User: The target is a ChrR-like cupin domain-containing protein from Bacillales: METENKHKLIKWEEMNWEPGIYENTEMSYLYEDEQGRLCFLVKLHPGSFIPMHDHPRREFAYLIKGDLILNENEVMKEGDFLTAGLAESHDVRTENGALLYVFIDYHVIRQRIVEIETTS

The starting nanobody is: QVQLVESGGGMVQPGGSLRLSCAASGFSLRNYAMSWVRRAPGKGPEWVSTITILGSYKDYADSVKGRFTISRDNAKNTLYLQMNSLKPEDTALYYCAKSKGFGRDELDYWGQGTQVTVSS

The two are predicted to dock like this:
């Protein structure tokens, strides 16, 4: 018998928090696989701002705590769900901080190299 | 400021081995998928390998599969490429490059490169 149970449980106290990509954010990466599925948590500290961006891979976000303002006038509140994909753009602000769970269906694909300009 | 510094290149005979290192500074390597790209004399850039954020998936160009191994040490903020069974066609300037992050696989920074020369 060669079958093993590969489920993973990550306890809150075992999560590693590291500085995120954006100023005043922290990230805890929970899971990725070879198909490129990626799960993580984001803490946005009060006053955080994530500039306008779109989503080349579809992103799914659940707001665990706090609130966010998207594109200056859309409020995402605790318990709300957001999904965004290619050419679906927003910026993100929080006055009081927020905690998000994010799943990206990244689909890690063998990269094809288009010409890469080297900076000199 | 973001900086990537490659090292470990040199001259080696066919069938030999080299290990390249890429030291990152000004950002945390753990937030990004990382890649190696090479440029042979008189040729355009060629993608060599990519490793995902948690290292659970690694991908390679067909020309190097089975001979090269990408790895990362996030605690040391360093990316590696182990190159075995080197061939003259592996002669190139080797760059490490970072992705934009968050499921964006475009490369936005790369180092100055380290030269690998494979000849008798």
């Amino acid at each position: 018998m060669e079958t093993e149970n590969k489920h993973k449980l990550i306890k809150w106290e075992e999560m590693n928090w590291e500085p995120g990509i954006y100023e005043n954010t922290e990230m805890s990466y929970l899971y990725e696989d070879e198909q490129g599925r990626l799960c993580f948590l984001v803490k946005l500290h009060p006053g955080s701002f994530i500039p306008m961006h779109d989503h080349p891979r579809r992103e799914f976000a659940y707001l665990i705590k706090g609130d966010l303002i998207l594109n200056e006038n859309e409020v995402m509140k605790e318990g709300d769900f957001l999904t965004a994909g290619l050419a679906e753009s927003h910026d993100v602000r929080t006055e009081n901080g927020a905690l998000l769970y994010v799943f990206i269906d990244y689909h890690v694909i063998r990269q094809r190299i288009v010409e890469i300009e080297t900076t000199s | 400021q973001v900086q990537l510094v490659e090292s470990g290149g040199g001259m080696v005979q066919p069938g030999g081995s080299l290990r390249l290192s890429c030291a990152a500074s000004g950002f945390s390597l753990r937030n990004y998928a990382m890649s190696w790209v090479r440029r042979a004399p008189g040729k355009g850039p060629e993608w060599v390998s990519t490793i995902t954020i948690l290292g659970s998936y690694k991908d390679y160009a067909d020309s190097v599969k089975g001979r090269f191994t990408i790895s990362r040490d996030n605690a040391k903020n360093t990316l590696y490429l182990q190159m075995n069974s080197l061939k003259p066609e592996d002669t190139a300037l080797y760059y490490c490059a970072k992705s934009k992050g968050f499921g964006r696989d475009e490369l936005d920074y790369w180092g100055q490169g380290t030269q690998v020369t494979v000849s008798s």

Where do they meet?

Expert: With each chain numbered sequentially, CDR1 lies against target E18 to I21 and Y29, CDR2 against the target strand around E32, and CDR3 near target F40 and R57. The framework covers target R110 to I116. All structures and binding effects here are computed rather than measured.

User: What does T52->E + I53->E do?

Expert: Both original residues hydrogen-bond to target E32, and binder I53 touches target Y29. The pair is predicted to impair binding severely. No reliable pose emerges; target E32 probably repels the added acids.

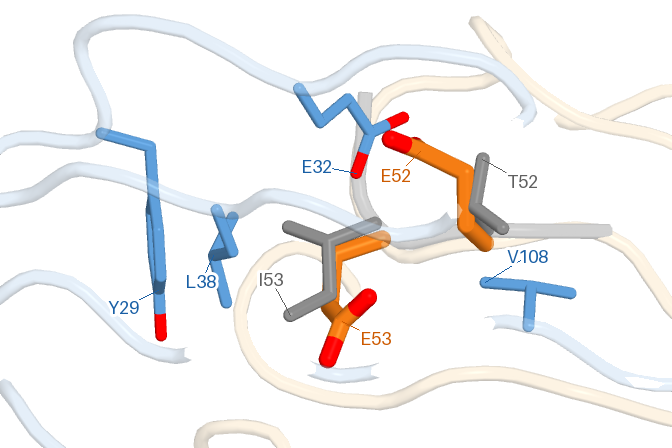
T52->E + I53->E overlaid on the earlier pose near target E32, with old side chains gray, new ones orange and target residues blue. Dashes in these pictures mark polar contacts in a single prediction; the description keeps to bonds found in a majority of the models.

User: And S35->Y + S56->T?

Expert: Binder S35 grazes target Q111, and S56 hydrogen-bonds to target E32. Predicted binding is essentially unchanged. Tyrosine reaches target I109, while threonine preserves most of serine's bonding.

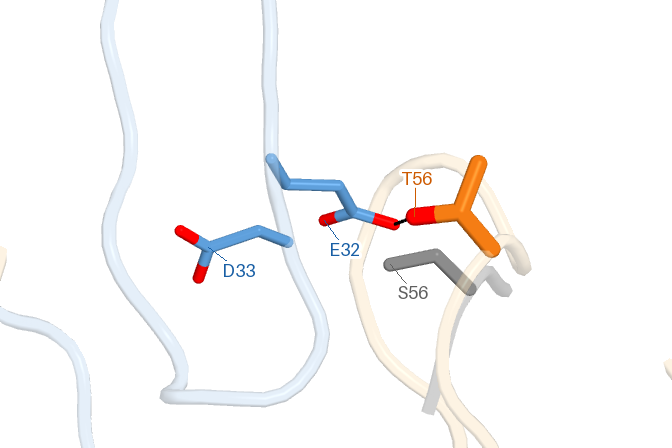
S56->T beside target E32 and D33.

User: What about Y57->K + D59->N?

Expert: Binder Y57 rests on target E34 and V108, and D59 grazes target R110. Modelled binding stays level. Lysine retains only E34, suggesting the V108 contact is dispensable.

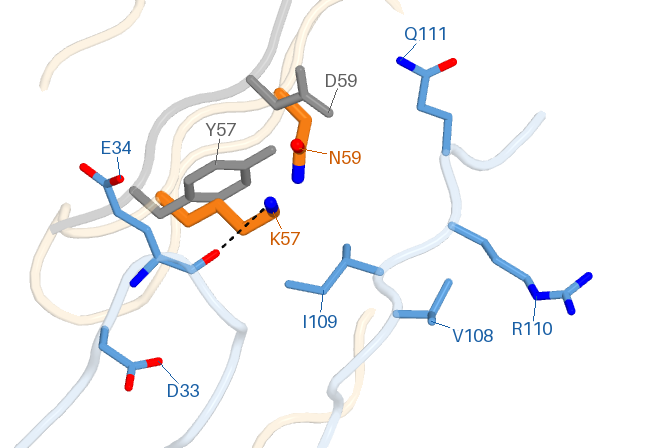
Y57->K + D59->N near target E34, V108 and R110.

User: How does N31->M + S56->Y fare?

Expert: Binder N31 hydrogen-bonds to target P19 and Y29, and S56 to target E32. This candidate is predicted to impair binding. Its pose is uncertain, but both larger side chains may disrupt close polar contacts.

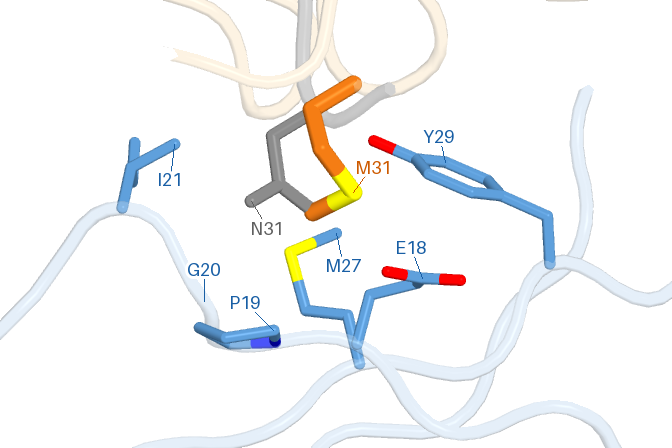
N31->M near target P19 and Y29.

User: And G101->I + F102->L?

Expert: Binder G101 grazes target I21, while F102 nestles against target I21, Y22, M27 and F40. Little change in binding is predicted. Leucine holds no lasting contact, so the contacts leave this tolerance unexplained.

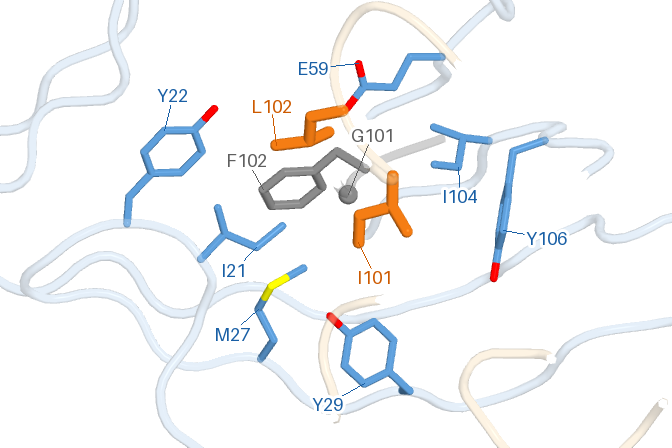
G101->I + F102->L near target I21, Y22 and M27.

User: What about G103->D + R104->P?

Expert: Binder G103 skims the target, and R104 forms a salt bridge with target D54. Expected binding is about the same. Aspartate meets target P56 and proline meets target Y106, V108 and Q111, perhaps offsetting the lost bridge.

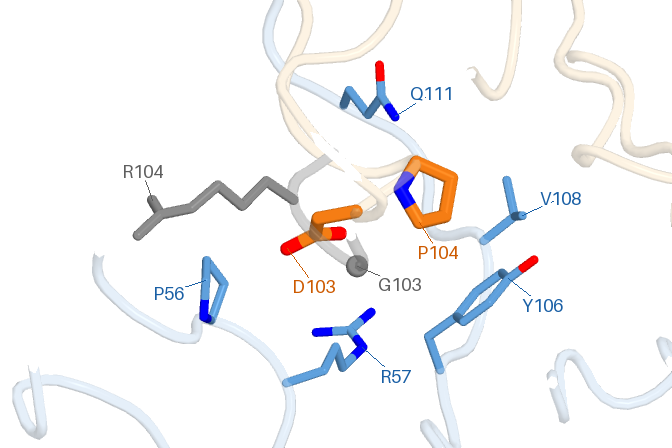
G103->D + R104->P near target P56 and Y106, with the old binder overlaid on the new pose.

User: What happens with R30->N + I53->R + G101->S?

Expert: Binder R30 pairs with target E18, I53 touches target Y29, and G101 grazes target I21. The mutations are predicted to impair binding greatly. No dependable pose results; a charge at binder position 53 may fit poorly against the aromatic ring.

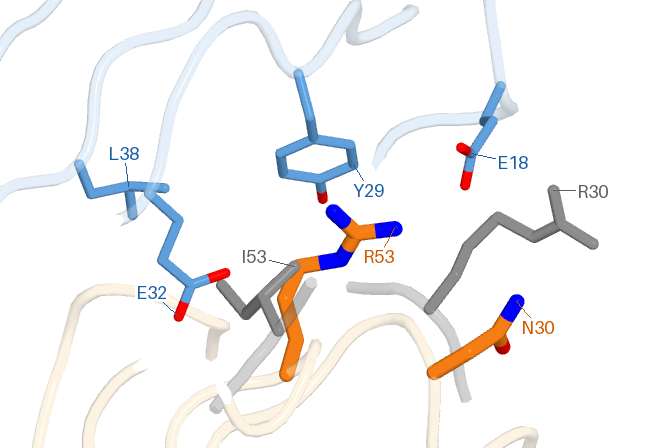
R30->N + I53->R near target E18, Y29 and L38.

User: And S56->A + Y57->R?

Expert: The serine bonds to target E32, and the tyrosine touches target E34 and V108. This pair is predicted to improve binding and becomes the baseline. Alanine keeps a backbone bond to target E32 and adds contact with D33. Arginine bonds to target E34's backbone, and its charge probably suits this acidic stretch, though neither mutation is tested alone.

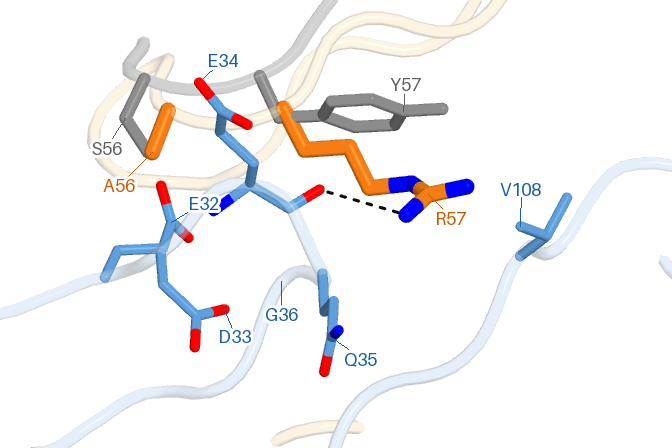
S56->A + Y57->R beside target E32, D33 and E34.

User: What does G55->R + F102->V do to that baseline?

Expert: Binder G55 bonds through its backbone to target E32, and F102 covers the hydrophobic patch around target M27. The change is predicted to impair binding. Arginine keeps the bond, while valine loses target Y22 and M27. Since leucine lost more without penalty, replacing the flexible glycine may contribute.

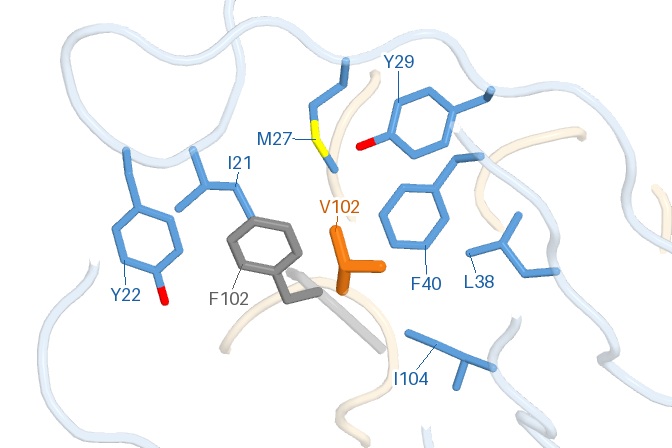
F102->V near target I21, M27 and F40.

User: How about N31->S + T52->V + F102->M?

Expert: Binder N31 bonds to target P19 and Y29, T52 bonds to target E32, and F102 covers that same patch. Together the mutations are predicted to impair binding sharply. The pose is unresolved, but valine lacks threonine's hydroxyl, and serine may be too short to replace asparagine.

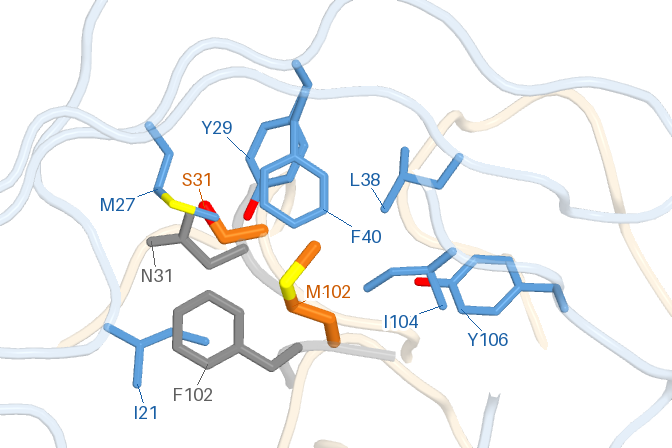
N31->S + F102->M overlaid on the earlier pose near target I21, Y29 and F40.

User: And S28->T + R30->I + A33->W?

Expert: Of these, only binder R30 has a steady partner, target E18. The trio is predicted to improve binding and is carried forward. Threonine barely reaches the target, isoleucine lies against target E18 and Y29, and tryptophan against target Y106 and I109. Added nonpolar packing plausibly outweighs the lost salt bridge.

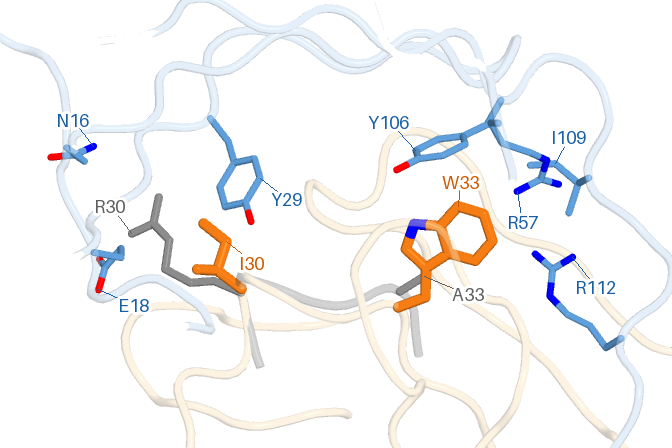
R30->I + A33->W near target E18, Y29, Y106 and I109.

User: What about T52->R + K100->S?

Expert: Binder T52 bonds to target E32, while K100 has no stable partner. This candidate is predicted to impair binding heavily and yields no trustworthy pose. Arginine and glutamate both accompany large losses at position 52, suggesting limited room whatever the charge.

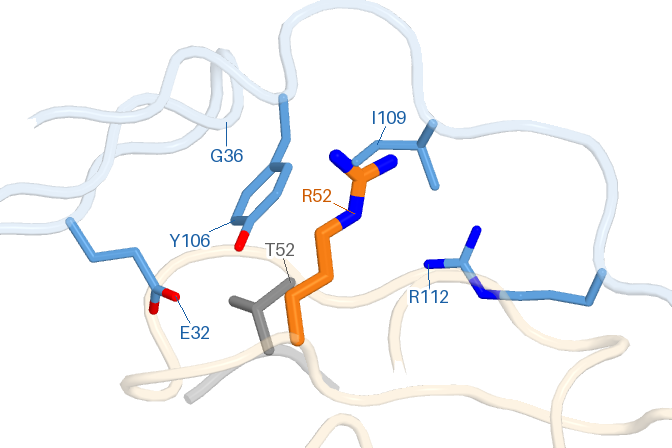
T52->R overlaid on the earlier pose near target E32, Y106 and I109.

User: How does I30->F + D59->E + F102->W fare?

Expert: Binder I30 touches target E18 and Y29, D59 grazes target I109, and F102 now touches target I21 and Y22. The set is predicted to impair binding. Phenylalanine adds target M27, and tryptophan reaches target F40 and bonds to target E59. However, binder G103 loses its backbone bond to target R57, so the bulk may displace CDR3.

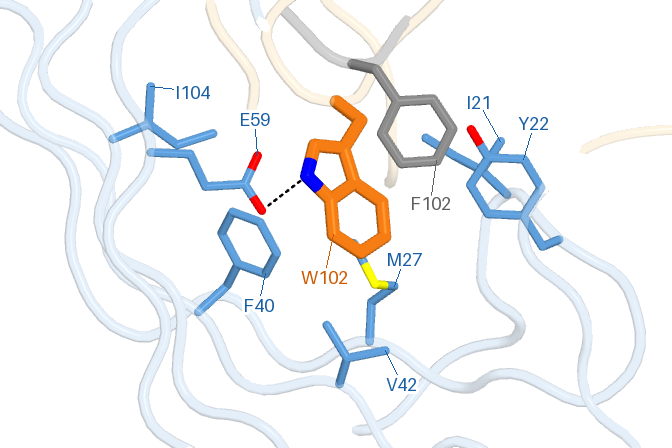
F102->W near target Y22, F40 and E59.

User: And F102->M + G103->D?

Expert: The phenylalanine touches target I21 and Y22, and the glycine's backbone bonds to target R57. These mutations are predicted to improve binding, giving a new baseline. Methionine settles against target M27, Y29, L38 and F40, while aspartate keeps the bond and adds target I104. A flexible hydrophobic chain and an acid near arginine may both help. Each appeared earlier without a gain, so context seems to matter.

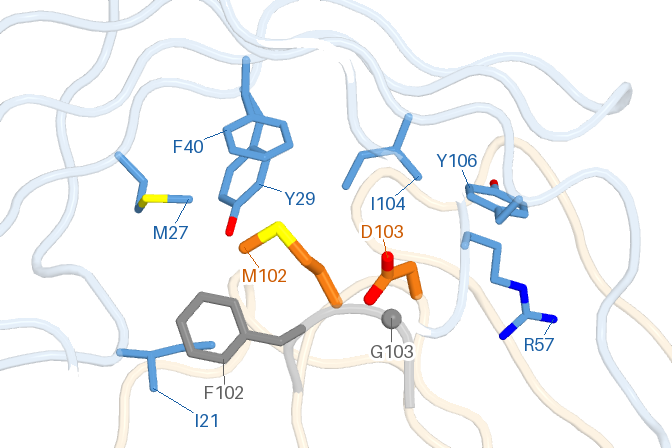
F102->M + G103->D near target M27, F40, R57 and I104.

User: What does N31->Y + L54->F + D103->Q do?

Expert: Binder N31 bonds to target P19 and Y29, L54 lies along target Y29, Y31 and E32, and D103 meets target R57 and I104. The combination is predicted to impair binding drastically. With no reliable pose, crowding by the new rings is only a possible explanation.

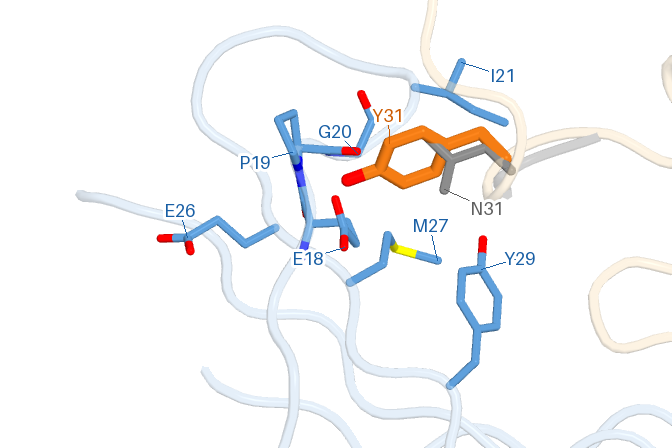
N31->Y overlaid on the earlier pose near target P19, I21 and Y29.

User: How about I30->G + W33->P + T52->S?

Expert: Binder I30 touches target E18 and Y29, while W33 and T52 share target Y106 and I109. These mutations are predicted to impair binding. Serine keeps threonine's bond to target E32, but packing fades at all three positions, the likely cost.

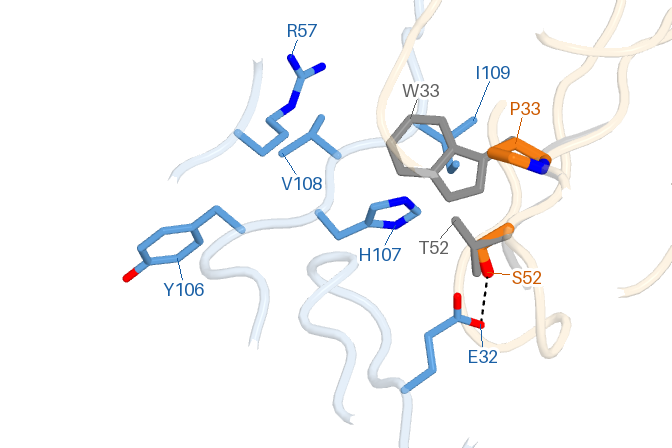
W33->P + T52->S near target E32, Y106 and I109.

User: And I30->V + N31->W?

Expert: The isoleucine rests on target E18 and Y29, and the asparagine bonds to target P19 and Y29. This pair is predicted to impair binding severely. Valine loses target E18. Tryptophan touches more surface but drops the bond to target Y29, and binder I53 also loses that ring, suggesting that bulk disturbs neighbouring contacts.

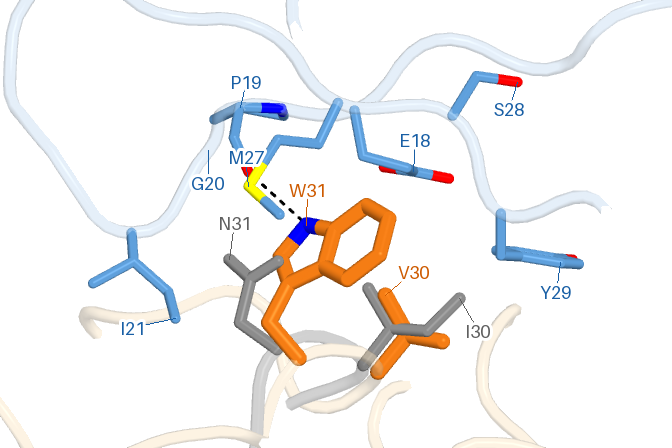
I30->V + N31->W near target E18, P19 and Y29.

User: What happens with I30->Y + W33->Q?

Expert: Binder I30 contacts target E18 and Y29, and W33 spans target R57, Y106 and I109. The candidate is predicted to impair binding. Tyrosine gains hydrogen bonds to target N16 and Y29, but glutamine only brushes target Y106, and binder T50 and T52 lose packing. The new bonds apparently cannot compensate.

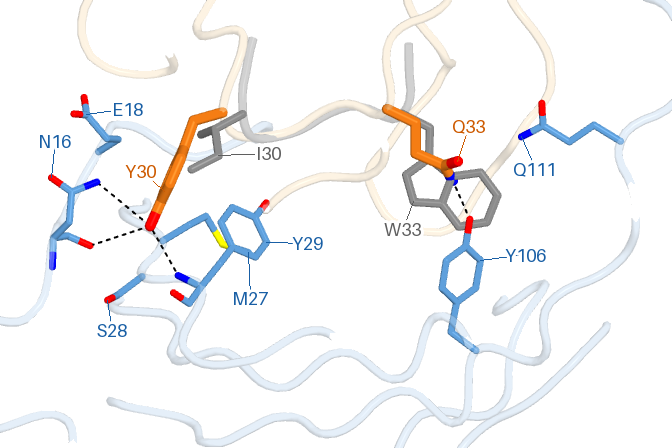
I30->Y + W33->Q near target N16, Y29 and Y106.

User: And W33->V + M102->S?

Expert: The tryptophan covers target R57, Y106 and I109, and the methionine covers target M27, Y29, L38 and F40. Shrinking both is predicted to impair binding. The replacements make only glancing contacts, probably leaving both patches underfilled.

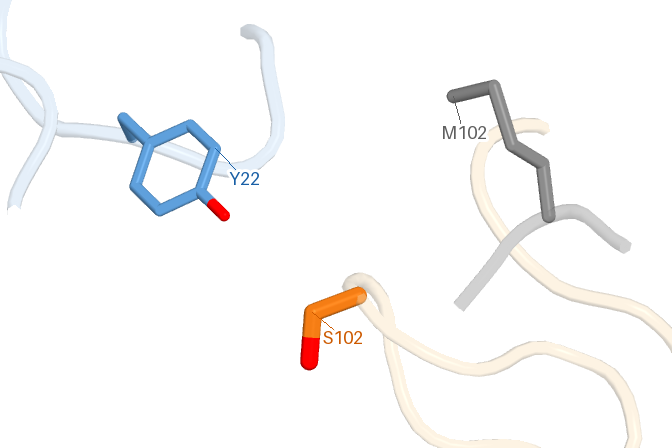
M102->S near target Y22, with the old binder overlaid on the new pose.

User: Which design comes out best, and what does this target want?

Expert: The best carries S28->T + R30->I + A33->W + S56->A + Y57->R + F102->M + G103->D. These mutations are predicted to improve binding greatly over the start, with a confidently modelled interface. Its sequence is: QVQLVESGGGMVQPGGSLRLSCAASGFTLINYWMSWVRRAPGKGPEWVSTITILGARKDYADSVKGRFTISRDNAKNTLYLQMNSLKPEDTALYYCAKSKGMDRDELDYWGQGTQVTVSS

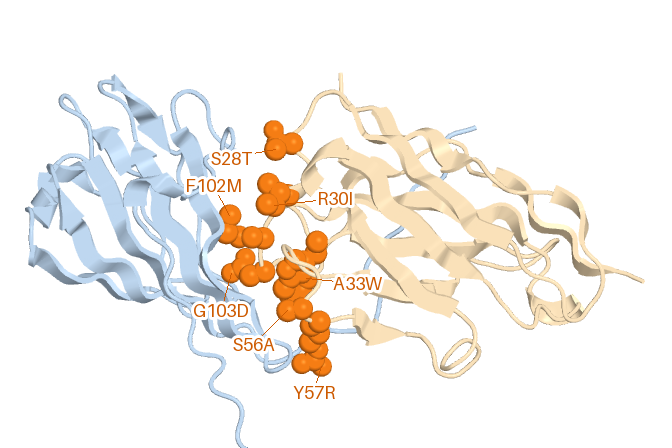
The final complex, with the target pale blue, the binder pale orange and mutated side chains as orange spheres.

The predictions favor hydrophobic packing at three binder positions: isoleucine at 30 against target Y29, tryptophan at 33 against target Y106 and I109, and methionine at 102 against target M27, L38 and F40. They also favor compact hydrogen-bonding residues, with binder N31 engaging target P19 and Y29, and binder T52 engaging target E32.

The binder backbone from 53 to 56 grips target E32 too, with nonpolar side chains at 53 and 54 covering target Y29. The favored charges complement their surroundings: binder R57 beside target E34, and binder D103 and D105 near target R57.

The predictions disfavor replacing binder N31, putting long charged residues at 52 or 53, and shrinking W33. Extra contacts from a bulkier residue need not help when neighbours lose theirs. Because every candidate combines mutations, these preferences for individual positions remain inferences.